Antibody design against a loop-rich site on a RidA family protein

The chemical problem at this site is how to grip a surface made mostly of loops. The target, a RidA family protein from Actinomycetes, offers a mixture of hydrocarbon side chains, acidic groups and glycines that leave the backbone exposed. Hydrocarbon can be covered, but any polar group buried along with it needs a partner to replace the water it loses. Every structure and binding effect described here comes from prediction rather than measurement.

The target sequence is: MTLPFSTYRRAGNLVFLSGDVGFDKNGELVAGGLAAETTQTLANIDTKLQDLGLGLADVVSLTCYVTDITDKATMDGAYLEAFQGLPLPTRTTIEVSALPAGLSLEITAVAFDTGR

The starting antibody Fv is: VH: EVQLVESGPALVKPTQTLTLTCSFSGFSLDTEGLRISWIRQPPGKALEWLALILYYRGKNYITYSSSLKTRLTISKDTSKSQVVLTMTNMDPVDTATYYCARDTTSPSSSSRGLGLWGRGTLVTVSS VL: QPVLTQPPSASGTPGQRVTISCSGSSSNIGKKGVSWYQQVPGTAPKLLIYGNKPYDSGVPDRFSGSKSATSASLAISGLQSEDEADYYCAAPDKLNPFQTVFGGGTKLTVL

HC and LC mark the antibody's heavy and light chains, and residues without either label belong to the target. Numbering runs sequentially along each chain, not by an antibody scheme. Each step edits the current lead and is compared with it.

We begin with two edits, HC R57V and HC S109F. HC R57, in CDR-H2, lies against target L3 and F5, hydrogen bonds to the G19 backbone and forms a salt bridge with E106. HC S109, in CDR-H3, only grazes A98, L99, A101 and G102. The pair scores below the starting design, which remains the current lead. No reliable pose emerges. Valine cannot supply arginine's polar bonds, and phenylalanine may crowd its surroundings, but we cannot separate the two effects.

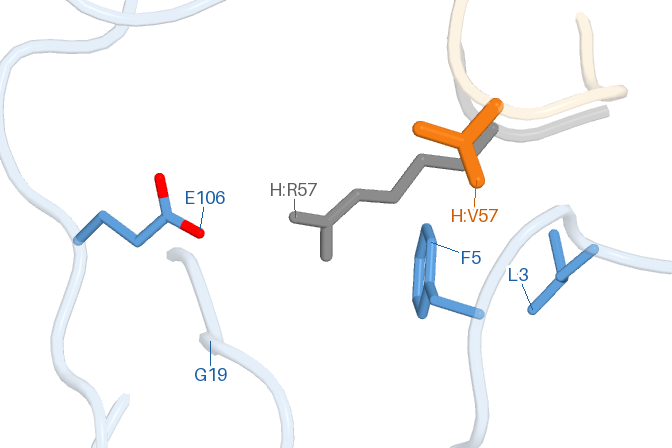
HC R57V beside target L3, F5, G19 and E106, with the old side chain gray, the new one orange and target residues blue. The close-ups each come from a single predicted structure, whose polar contacts are dashed; the description keeps to bonds found in a majority of the models.

The next step is HC S110L, replacing a CDR-H3 serine that rests on target A98. It scores below the current lead, and the binding geometry becomes uncertain. A plausible reading is that this loop sits too close to the target to accommodate leucine.

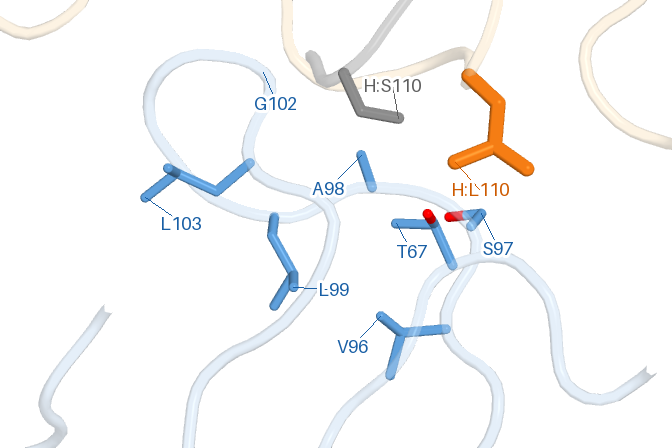
HC S110L, laid onto the earlier pose, near target T67, S97, A98 and L99.

Now we combine LC K31F and LC P97S. The lysine, in CDR-L1, lies along target E95 and forms a salt bridge with it, while the proline, in CDR-L3, touches L29. This variant scores far below the current lead and cannot be placed with confidence. It gives up both a charge pair and a nonpolar side chain, and either loss could contribute.

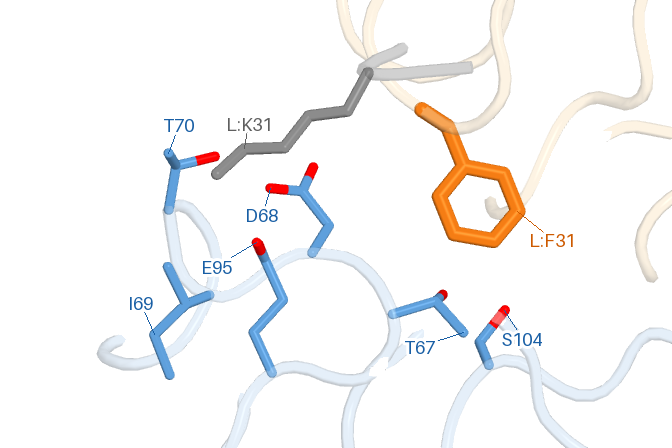
LC K31F, laid onto the earlier pose, near target T67, D68, E95 and S104.

LC Q99H changes a CDR-L3 glutamine that has no lasting contact with the target. The result is roughly level with the current lead, and the edit is not kept. Histidine makes no steady contact either, which probably explains the indifference.

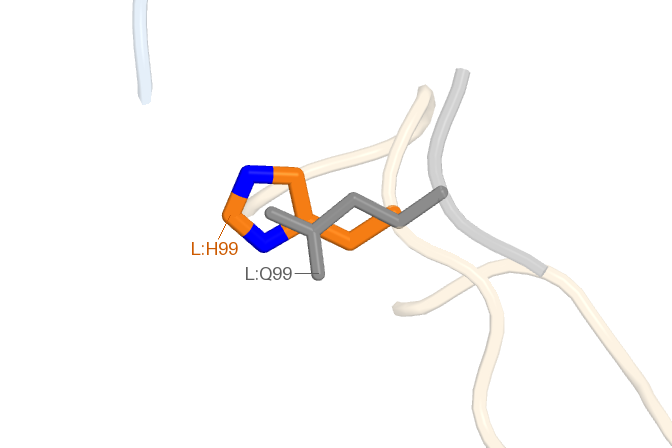
LC Q99H, with no target residue near enough to be drawn.

With LC K31N we return to the lysine paired with target E95, this time changing it alone. The design scores below the current lead. Its pose is unresolved, but asparagine is polar and still does not substitute. Since both replacements tried here are neutral, the likely requirement is a positive charge that can reach the glutamate.

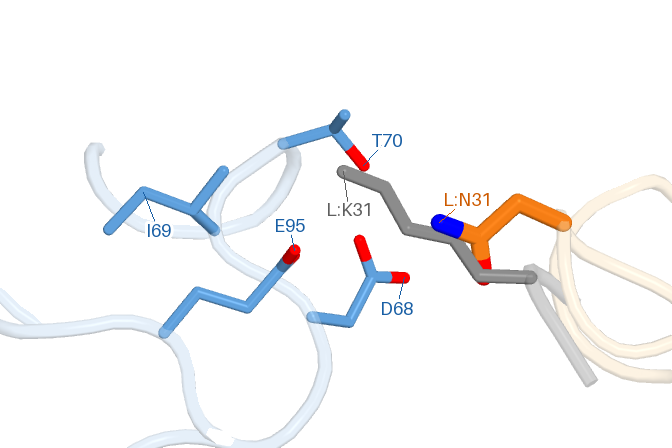
LC K31N near target D68, I69, T70 and E95.

HC Y56R replaces a CDR-H2 tyrosine nestled among target F23, P100, A101 and L103. It scores far below the current lead, with no dependable model of the complex. Those neighbours are all nonpolar, so the likely cost is trading a broad ring for a charge that would be hard to bury there.

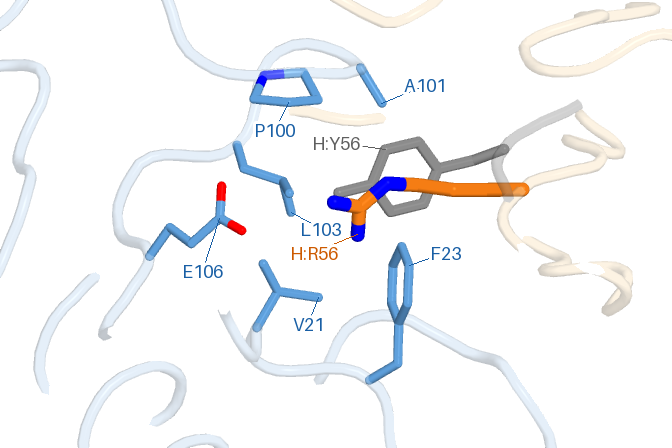
HC Y56R among target V21, F23, P100, A101, L103 and E106.

The following step pairs HC L54F with LC F98L. HC L54, in CDR-H2, touches target A101, and LC F98, in CDR-L3, covers F23, L29 and L103. Together the edits score below the current lead. The pose is again in doubt. Both positions stay hydrophobic, so size and shape probably matter, whether through crowding at the first or a gap at the second.

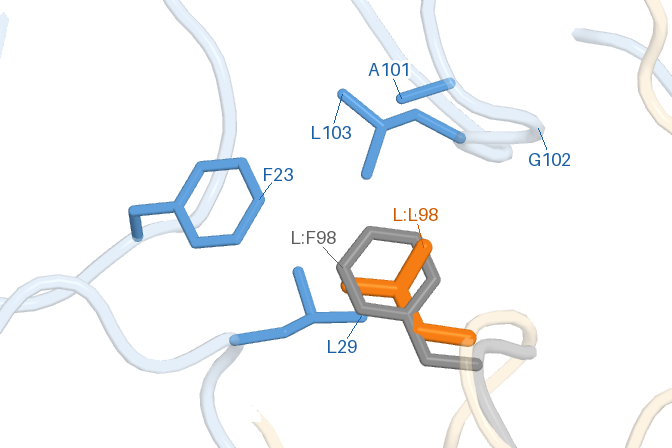
LC F98L beside target F23, L29 and L103.

Next comes LC L95I in CDR-L3. The leucine lies over target G32, and its backbone hydrogen bonds to that of G33. The isomer scores below the current lead and yields no trustworthy pose. Isoleucine branches closer to the main chain, which may disturb such a close backbone approach.

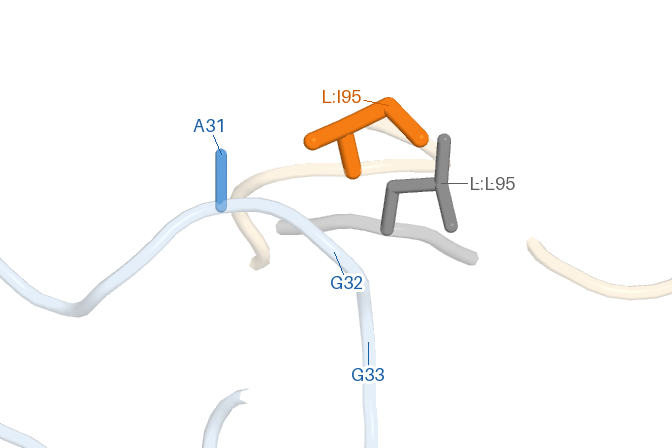
LC L95I beside target A31, G32 and G33.

We then try HC Y56F with LC N96H. The tyrosine sits among target F23, P100, A101 and L103, while the CDR-L3 asparagine only brushes L29. This combination scores above the current lead, and both edits are carried forward. HC F56 keeps the tyrosine's contacts and adds V21, and LC H96 settles against A31. Dropping a hydroxyl may suit the nonpolar patch, and the imidazole may add useful surface, but neither edit can claim the gain alone.

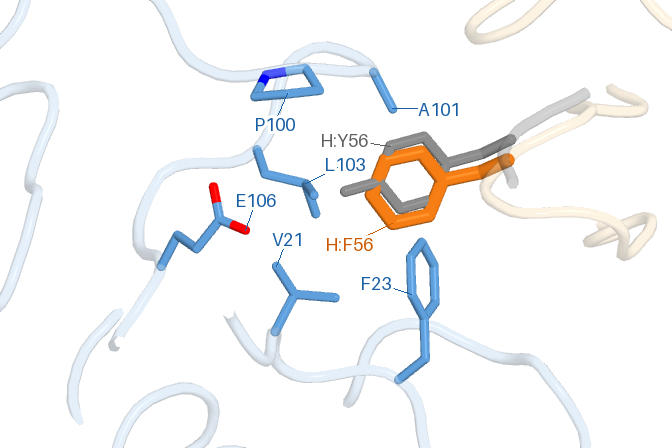
HC Y56F among target V21, F23, P100, A101 and L103.

HC R35I and HC F56V come together in the next step. The CDR-H1 arginine hydrogen bonds to the backbone of target A101, and the phenylalanine spans V21, F23, P100, A101 and L103. The variant scores far below the current lead. Without a credible pose we can only infer why: isoleucine has no side-chain donor, and valine covers much less surface than a ring.

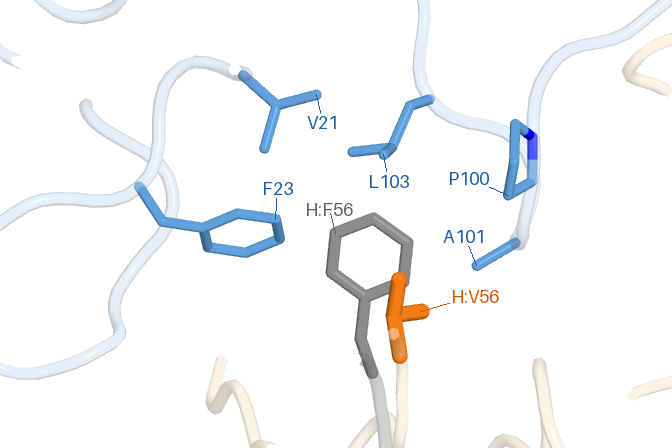
HC F56V among target V21, F23, P100, A101 and L103.

LC P97I revisits the proline that touches target L29. It scores far above the current lead and takes its place. Isoleucine keeps L29 and reaches S104, while neighbouring LC H96 now contacts L29 and hydrogen bonds to its backbone. The edit probably both fills space and lets CDR-L3 settle differently once proline's ring no longer constrains it.

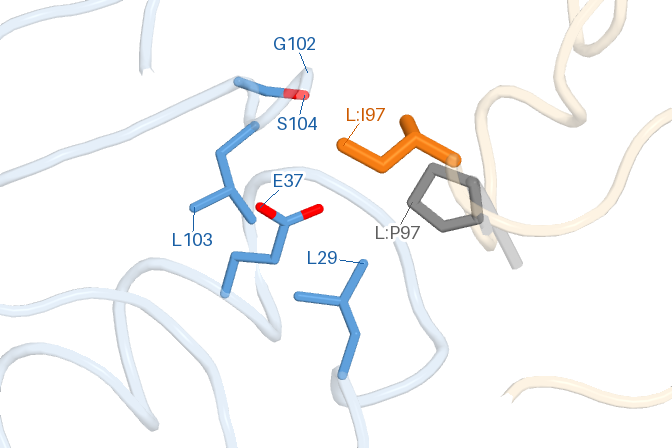
LC P97I near target L29, G102, L103 and S104.

Further along CDR-L3, LC T100W replaces a threonine with no persistent target contact. The design scores above the current lead, so the tryptophan stays. It has no steady contact either, yet the interface shifts. HC L54 gains target F23, and HC S110 gains T67 and a backbone hydrogen bond with S97, while LC K31 loses its packing against E95 but keeps the salt bridge. The effect seems indirect, perhaps through support of the antibody's loops, and the contacts do not establish a cause.

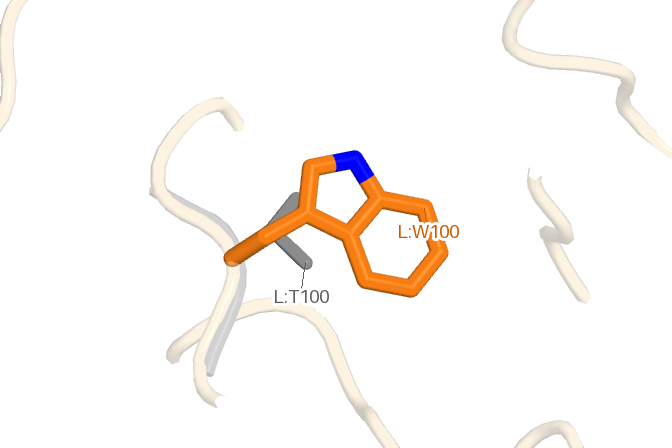
LC T100W, with no target residue within drawing range.

Now consider LC H96S with LC I97P. The histidine touches target L29 and A31 and bonds to the L29 backbone, and the isoleucine at this point lies against L29 and L103. The pair scores far below the current lead. Serine only skims A31, the hydrogen bond is gone, and proline retains just L29. Restoring proline undoes an edit that helped by itself, so it probably contributes, while serine's share is unknown.

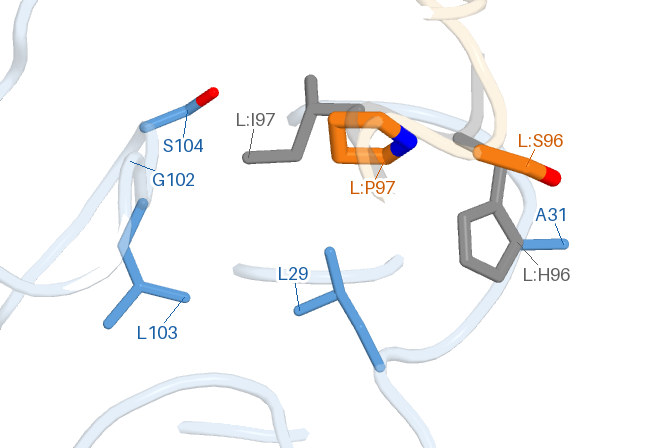
LC I97P and LC H96S near target L29, A31 and L103.

LC I97L swaps that same isoleucine, against target L29 and L103, for its isomer. It scores below the current lead. Leucine touches the same residues and LC L95 picks up packing on G32, but LC H96 loses both its packing and its hydrogen bond with L29. Isoleucine's particular branching may therefore help position its neighbour.

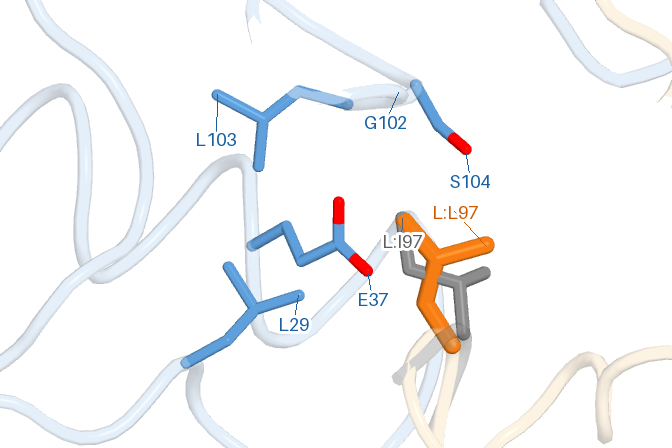
LC I97L near target L29, G102, L103 and S104.

HC L54G and HC F56L change two CDR-H2 residues. The leucine touches target F23 and A101, and the phenylalanine now covers F23, P100, A101 and L103. This design scores below the current lead. Glycine makes no stable contact, and HC L56 keeps only F23 and A101. Elsewhere, HC Y61 trades G27 for A101 and HC T105 reaches G102, while HC R57 loses L3 and HC S110 loses T67. The smaller side chains together probably leave the nonpolar patch underfilled.

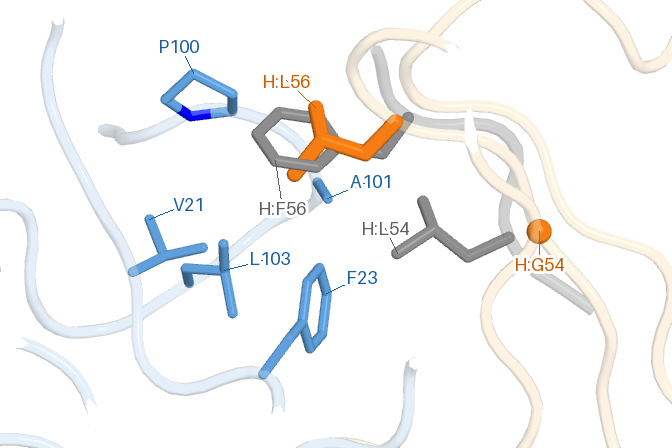
HC F56L and HC L54G near target F23, P100, A101 and L103.

The best design overall is thus the one reached with LC T100W, which also carries HC Y56F, LC N96H and LC P97I. It scores far above the start, and its interface is predicted with confidence.

Its sequence is: VH: EVQLVESGPALVKPTQTLTLTCSFSGFSLDTEGLRISWIRQPPGKALEWLALILYFRGKNYITYSSSLKTRLTISKDTSKSQVVLTMTNMDPVDTATYYCARDTTSPSSSSRGLGLWGRGTLVTVSS VL: QPVLTQPPSASGTPGQRVTISCSGSSSNIGKKGVSWYQQVPGTAPKLLIYGNKPYDSGVPDRFSGSKSATSASLAISGLQSEDEADYYCAAPDKLHIFQWVFGGGTKLTVL

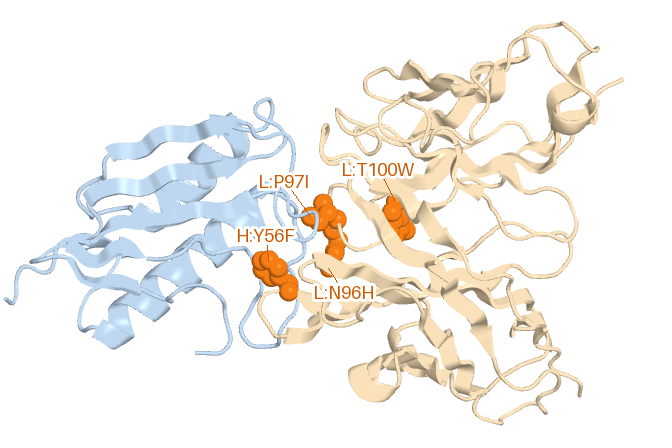
The final complex, with the target pale blue, the antibody pale orange and side chains that differ from the start shown as orange spheres.

What does this target want? The predictions favor well-fitted hydrophobic cover for F23, L29, P100, A101 and L103: an aromatic ring at HC 56 and isoleucine at LC 97, alongside HC L54 and LC F98, which were changed only in pairs. They also favor a small residue at HC 110, leucine at LC 95 and, indirectly, tryptophan at LC 100.

Around that core, the modelled interface pairs LC K31 with E95, HC R57 with E106 and LC K94 with D71. LC K32 bonds to T67 and S104, and HC R35, HC S110, LC L95 and LC H96 bond to exposed target backbone. Not all of these were tested individually. The predictions argue against neutralizing LC K31, putting charge or a smaller side chain at HC 56, returning proline to LC 97, or treating leucine and isoleucine as interchangeable.